The target is a putative nucleic-acid-binding protein from Sphingomonas.

Target sequence: MRSVDTNVVLRLIVADDKAQVREVQTLLQNEVLHVSLTVLIEVEWVLRSAYGWRRERTAEVLTVLTDLDGLDVEEAAMVRWAAGRLAEGADFADMIHLVAARHMSGFVTFDRSLARGAGEDAPLPVETLGVS

Starting minibinder: GLEELLERGERNTDEAYDNSEDPEFSVFALTLFALVNRIQLLLAAAEIDEEALEAAIEELEETVAEYEAYEAANQ

Backbone model:
């Protein structure tokens, strides 16, 4: 199983080059491609920052990716959770940090907005430090 | 029939990708691609999972209808 970079994933989302879109589609029909959590963080950032996408459509496309045959998305179920949090206003990268750490006993942050973004269904306990 | 639905889904996928600078068209394009691809994989399997196939067909029918309504309203 081969892993892919951010630009390979982006070709499925934004068709800057139709020949490259078809090349990626053909790969998906002939093999399974791995997508890492760190690539997904970059995909979300590029869509939001470079393409100006709003949270809702970005979250939707991330969710579609997690259910695409031919993609083996790392922690797909938890990525869908993180996409749902993004749609509700959370920072996607912060949610993916929680997904990556979910088997640990807790997650420590100075950022109250991270804890609020994760909500009651956070994959592990979140403690906010140094604030009153 | 199913062959006709798949051809319609493929055409809508290509058309949506042509407009994929718009996030809504991009989401439709990927969703339509995913559903057409899933149906083709299910049909090519040694044993057809009829329950999964019926669900995917229904979802493709709904997505095609939604896309065509969106396209008509937003041209």
């Amino acid at each position: 199983m081969r892993s892919v970079d951010t630009n390979v994933v982006l070709r499925l989302i934004v068709a800057d080059d139709k020949a490259q879109v078809r090349e990626v589609q053909t790969l998906l029909q002939n093999e399974v491609l791995h997508v890492s959590l760190t690539v997904l963080i970059e995909v979300e950032w590029v869509l939001r920052s470079a393409y100006g996408w709003r949270r809702e459509r970005t979250a939707e496309v991330l969710t579609v990716l997690t259910d695409l045959d031919g993609l083996d998305v790392e922690e797909a179920a938890m990525v869908r959770w993180a996409a749902g949090r993004l749609a509700e206003g959370a920072d996607f990268a912060d949610m993916i940090h929680l997904v990556a750490a979910r088997h640990m006993s807790g997650f420590v942050t100075f950022d109250r907005s991270l804890a609020r973004g994760a909500g009651e269904d956070a994959p592990l306990p979140v403690e906010t430090l140094g604030v009153s | 029939g199913l062959e006709e639905l798949l051809e319609r889904g493929e055409r809508n996928t290509d058309e949506a990708y042509d407009n994929s600078e718009d996030p809504e068209f991009s989401v439709f394009a990927l969703t339509l691609f995913a559903l057409v691809n899933r149906i083709q994989l299910l049909l090519a399997a040694a044993e057809i999972d009829e329950e999964a196939l019926e669900a995917a067909i229904e979802e493709l029918e709904e997505t095609v209808a939604e896309y065509e309504a969106y396209e008509a309203a937003n041209q």

All structures here are models, and whether a swap strengthens or weakens binding is computed rather than measured.

## Round 1

The binder takes D to E at position 22, A to K at 34 and N to L at 37, and the short version is better predicted binding than the start. In the second helix, A34 and N37 only graze the target. K34 now lies against target D67 and L68 and forms a salt bridge with D67, while L37 rests on target Q29 and D69. Loop position 22 has no steady contact either way, so the helix swaps probably explain the gain. This variant becomes the reference.

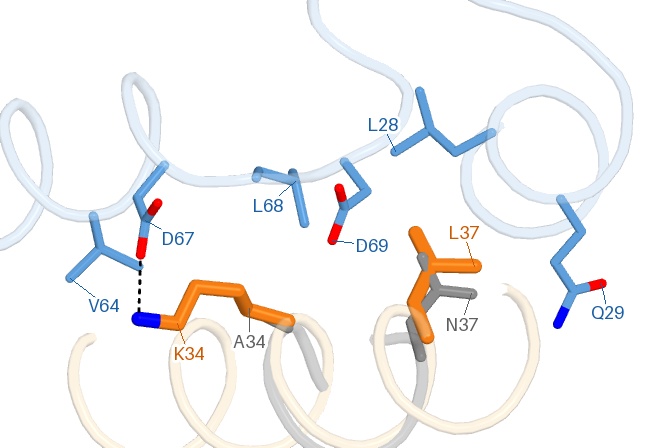
Binder swaps A to K at 34 and N to L at 37 near target Q29, D67, L68 and D69, with old side chains gray, new ones orange and target residues blue. Each close-up shows one of several predicted models, with close polar atoms joined by dashes; the text goes by what most predictions agree on, which may be fewer bonds.

## Round 2

The variant with D to E at position 14, F to A at 33 and K to L at 34 is predicted to perform far worse than the reference. It cannot be placed reliably on the target. Alanine lacks the ring that covers target Q25, L28 and L68, and leucine cannot pair with target D67, so either loss could matter. E14 retains the charge that D14 offers target R22.

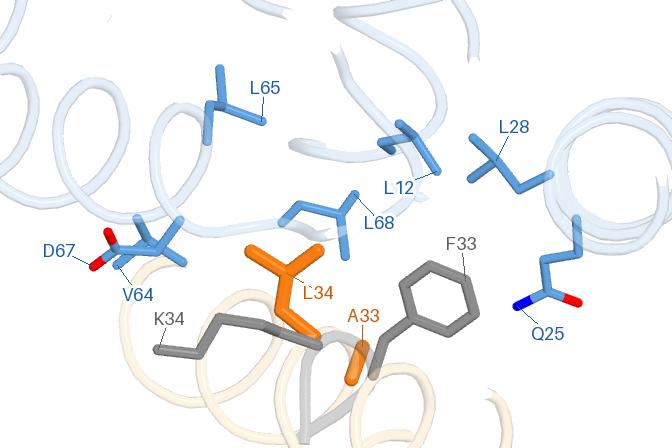
K to L at 34 and F to A at 33, near target Q25, L28, D67 and L68.

## Round 3

Swapping S to T at position 26, L to F at 30 and R to G at 38 sharply reduces predicted binding. No dependable pose emerges. In the reference, S26 hydrogen-bonds to the backbone of target I13 and L30 nestles against target L12, V64 and L65, so larger residues may crowd these sites. Glycine also gives up R38's salt bridges to target D67 and D69.

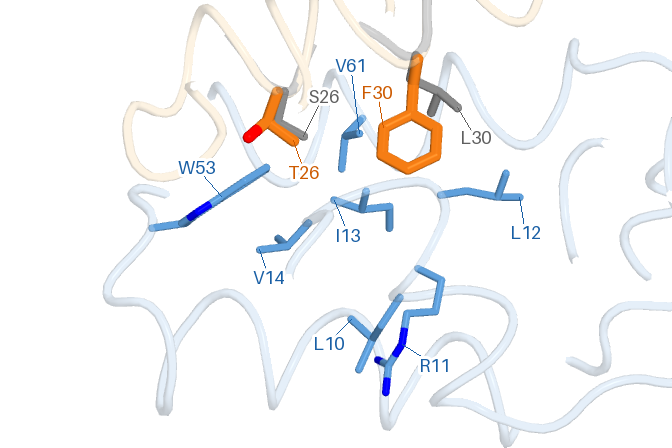
L to F at 30 and S to T at 26, overlaid on the reference pose near target L12, I13, W53 and V61.

## Round 4

After S to Y at position 20, S to N at 26 and T to S at 31, predicted affinity falls steeply. The binder shifts, and both replaced serines' hydrogen bonds, to the backbone of target A15 and I13, disappear. Y20 only brushes target E56, while N26 and S31 make no lasting contact. The small serines may suit a close approach to the target backbone.

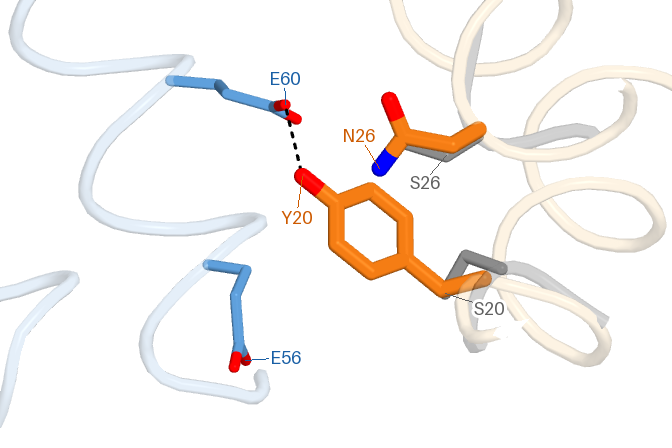
S to Y at 20 and S to N at 26 near target E56 and E60, with the old binder overlaid on the new pose.

## Round 5

With S to I at position 20 and R to Y at 38, the computed verdict against the reference is much worse. I20 trades the hydrogen bond to target A15 for contact with target I13 and V14, and uncharged Y38 hardly reaches target D69. Binder V27 gains target V61 while L30 loses target L12. The new greasy contacts apparently cannot replace the polar ones.

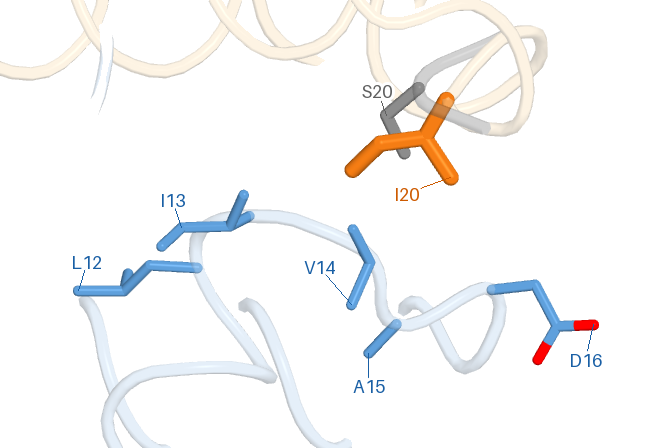
S to I at 20, beside target I13, V14 and A15.

## Round 6

Applying E to D at position 24 and Q to R at 40 yields what is expected to be a far looser binder. Its placement is uncertain. The shorter aspartate may fit less well against target R57, which E24 both touches and pairs with. Q40 only skims target Q29, so its contacts say little about arginine's effect.

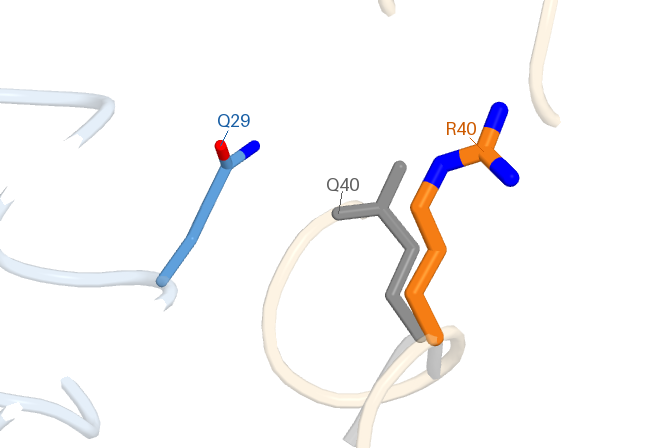
Q to R at 40, overlaid on the reference pose beside target Q29.

## Round 7

For Y to F at position 17, Q to M at 40 and L to E at 41, the short version is that binding is predicted to be much weaker. Lacking a hydroxyl, F17 still touches target L12 but loses the hydrogen bond to its backbone and the contact with target A15. E41 puts a negative charge near target D69, where leucine sat, and probably repels it. M40 finds no steady partner.

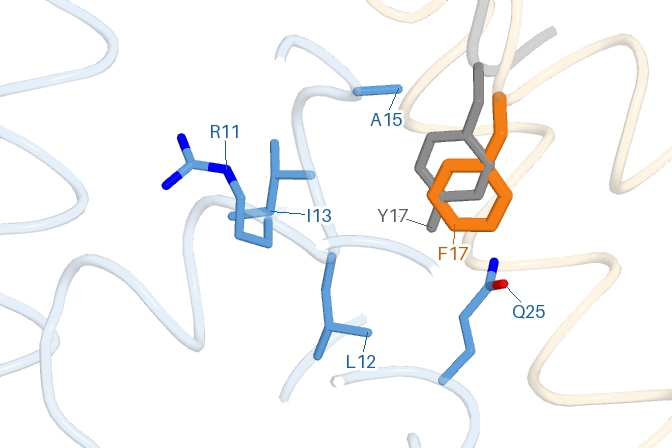
Y to F at 17, near target L12 and A15.

## Round 8

The variant carrying S to M at position 20, P to L at 23 and R to K at 38 performs far below the reference in the prediction. M20 spreads over target I13, V14 and A15 without serine's hydrogen bond. L23 keeps target W53 and makes a backbone hydrogen bond with target R57. K38 pairs with target D69 but drops D67, suggesting that charge alone cannot replace arginine's broad, forked tip. Binder V27 gains target R57, and L30 again loses target L12.

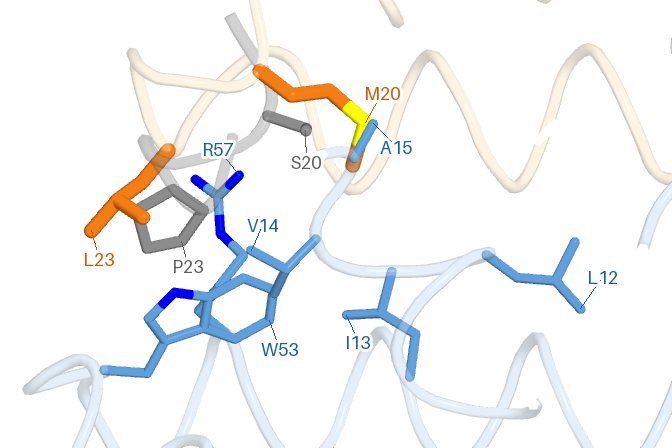
S to M at 20 and P to L at 23, near target V14, A15, W53 and R57.

## Round 9

The effect of P to N at position 23 and E to D at 24 is to cut modelled binding severely. Proline lies against target W53 and R57, whereas asparagine only grazes R57. D24 forms salt bridges with target R54 and R57, and R38 settles against target D69, but binder S20 and S26 lose their hydrogen bonds. Charge pairing seems insufficient once this region's close fit is disturbed.

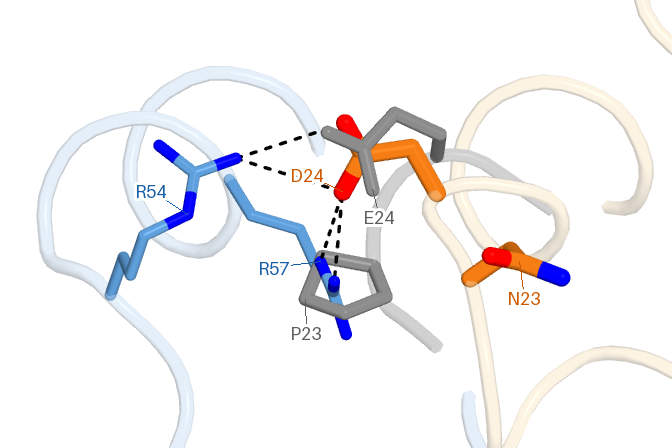
P to N at 23 and E to D at 24 near target R54 and R57, with the old binder overlaid on the new pose.

## Round 10

Following S to R at position 26 and F to G at 33, expected affinity drops far below the reference. The model finds no convincing arrangement. Arginine may be too bulky beside target I13 and W53. Glycine removes the ring covering target L28 and L68 and tends to destabilize a helix.

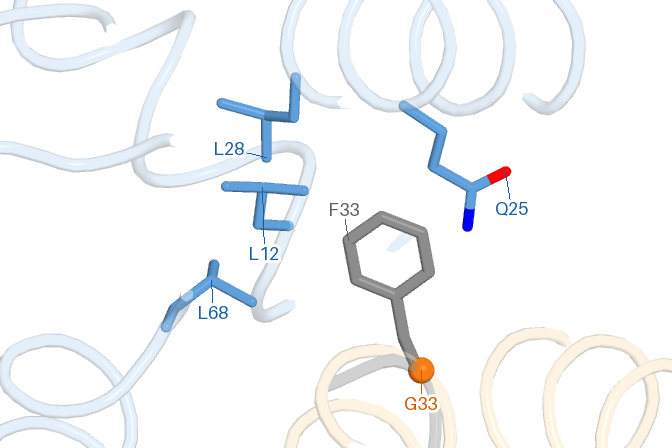
F to G at 33, overlaid on the reference pose near target Q25, L28 and L68.

## Round 11

With S to D at position 20, R to M at 38 and L to A at 41, the prediction is again far worse. The binding geometry is unresolved. M38 has no charge for target D67 and D69, A41 offers D69 less surface, and D20 brings an acid near the target loop carrying D16. Any of these could contribute.

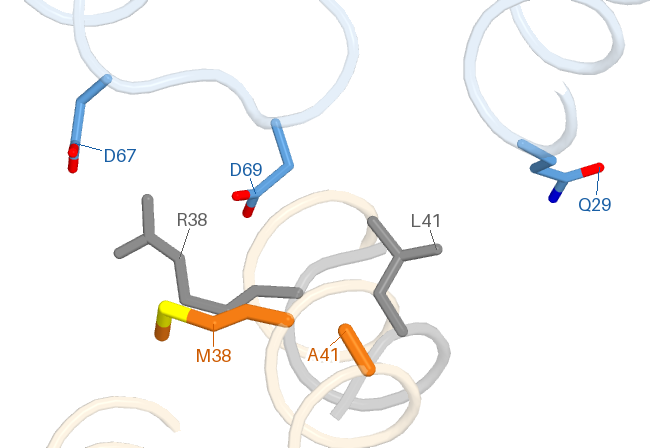
R to M at 38 and L to A at 41, overlaid on the reference pose near target D67 and D69.

## Round 12

Applying D to Y at position 14, Y to W at 17 and S to L at 20 yields a looser predicted binder. Y14 exchanges a salt bridge with target R22 for contact with K18, V21 and R22 and a hydrogen bond to Q25. W17 preserves the bond to target L12, while L20 touches target V14 but loses the bond to A15. Despite further new contacts, binder P23 leaves target W53 and E24 leaves target R57, which may outweigh the gains.

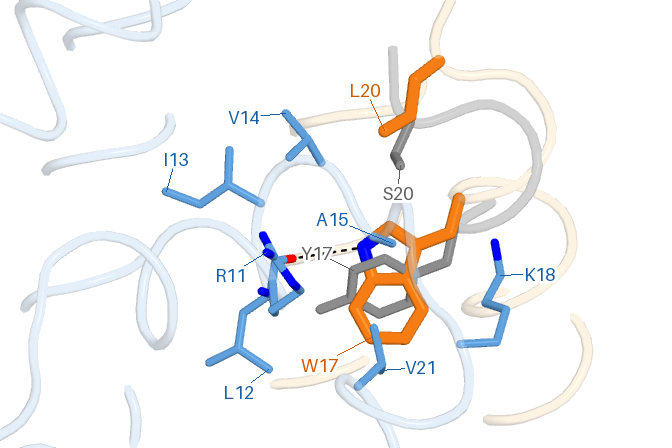
Y to W at 17 and S to L at 20, near target L12, V14, A15 and V21.

## Round 13

For E to R at positions 15 and 21, the short version is better predicted binding. In the binder's loop, E21 only brushes target V14 and W53, whereas R21 forms a salt bridge with target D16 and a backbone hydrogen bond with W53. Position 15 has no steady contact before or after, so the new charge pair is the likelier cause. This variant becomes the reference.

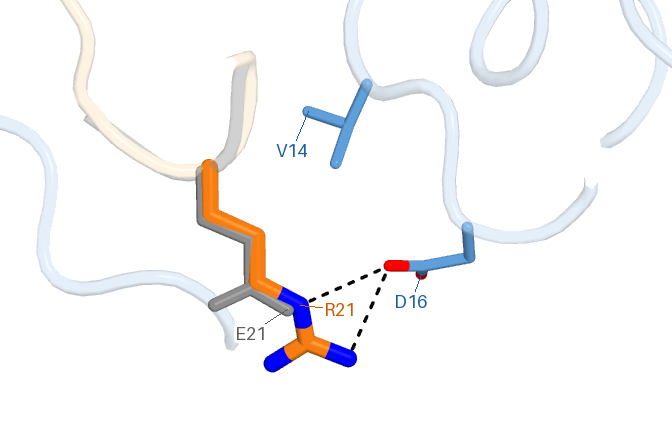
E to R at 21, beside target V14 and D16.

## Round 14

The variant with R to N at position 21, S to F at 26 and R to N at 38 is computed to perform far worse than the new reference. No trustworthy pose is found. Neutral asparagines cannot form the salt bridges to target D16, D67 and D69, and phenylalanine probably crowds the space by target I13 and W53.

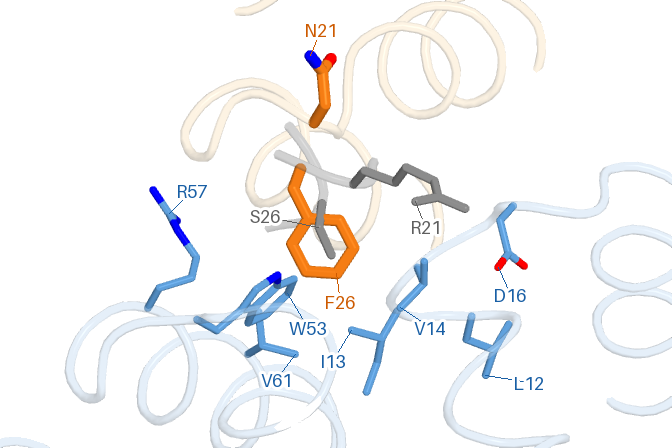
S to F at 26 and R to N at 21, near target I13, D16 and W53.

## Round 15

Swapping Y to F at position 17 and T to D at 31 greatly reduces expected binding. The model cannot settle on a placement. F17 again lacks the hydroxyl for the backbone of target L12, and D31 puts a charge where threonine lightly touches hydrophobic target V64. Either could be costly.

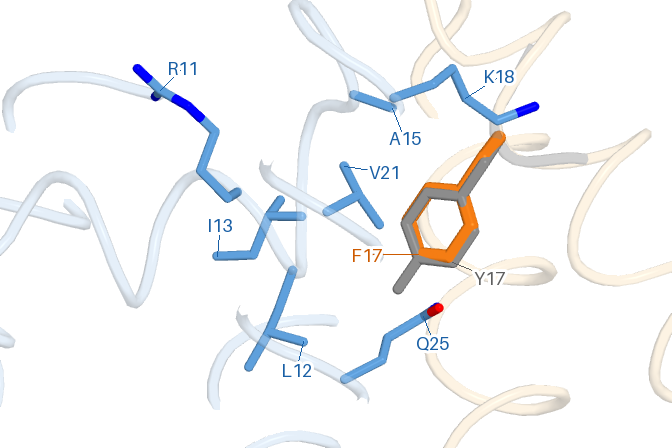
Y to F at 17, overlaid on the reference pose near target L12, A15 and V21.

## Round 16

After L to K at position 30 and F to Y at 33, modelled affinity decreases sharply. The pose is unreliable, but both swaps add polarity against greasy surfaces. Lysine would bring a charge among target L12, V64 and L65, and tyrosine a hydroxyl near target L28 and L68.

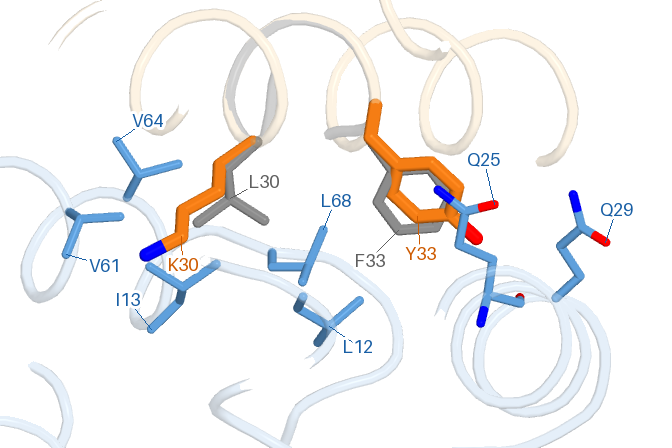
F to Y at 33 and L to K at 30, overlaid on the reference pose near target L12, V64 and L68.

## Round 17

With S to D at position 26, L to S at 30 and L to M at 41, the computed result is far worse than the reference. No clear docking emerges. Aspartate is probably hard to bury by target I13, and serine would leave the patch around target L12 and V64 underfilled. Methionine beside target D69 is chemically the mildest swap.

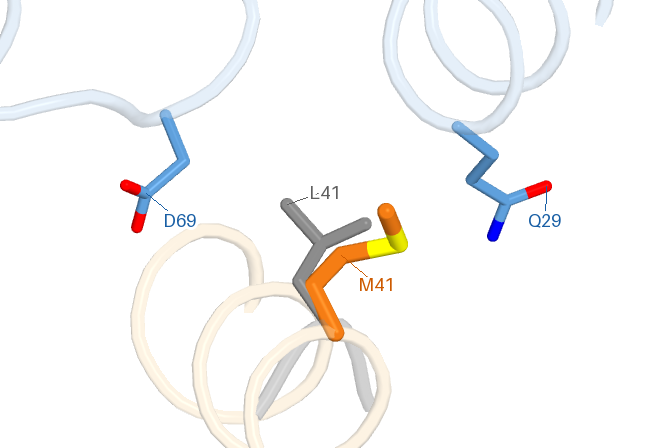
L to M at 41, overlaid on the reference pose near target Q29 and D69.

## Round 18

Applying N to R at position 19, S to G at 26 and L to H at 37 yields a tighter predicted binder. H37 keeps leucine's contacts with target L28, Q29 and D69 and adds a hydrogen bond to the D69 backbone. G26 gives up the bond to target I13, so small size may matter more here than the hydroxyl. Position 19 still has no steady contact, while binder D14 pairs with target K18 and V27 reaches target R57. No swap can be credited alone, and all are carried forward.

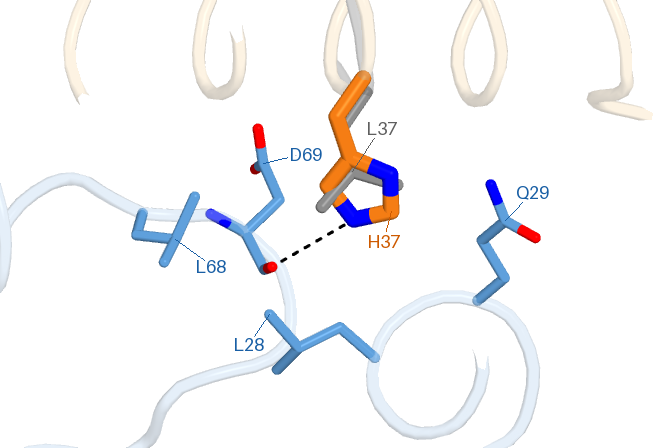
L to H at 37, near target L28, Q29 and D69.

## What the target favors

The best design combines rounds 1, 13 and 18 and is predicted to bind far better than the start.

Final minibinder: GLEELLERGERNTDRAYDRSREPEFGVFALTLFKLVHRIQLLLAAAEIDEEALEAAIEELEETVAEYEAYEAANQ

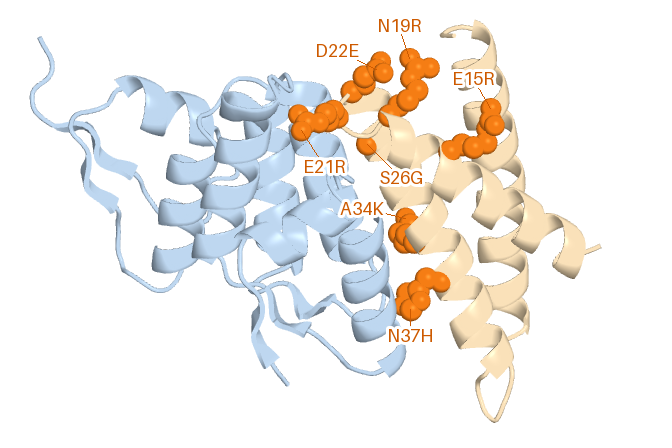
The final complex, with the target pale blue, the binder pale orange and side chains that differ from the start as orange spheres.

Because the swaps come in groups, preferences at single positions are inferences. The predictions favor a hydrophobic center on the binder's second helix: L30 against target L12, V61, V64 and L65, and F33 against target Q25, L28 and L68, with V27 alongside and P23 on target W53 and R57.

Around that center, they favor complementary charges: binder R21 for target D16, K34 and R38 for target D67 and D69, E24 for target R57, and D14 and D18 for target K18. Binder Y17, S20 and H37 supply hydrogen bonds to the target backbone, and position 26 does best with glycine or serine.

The predictions disfavor anything larger than serine at binder positions 20 and 26, small or polar replacements at 30 and 33, loss of the hydrogen bond at 17, replacement of R38 even by lysine, and an acid at 41 beside target D69.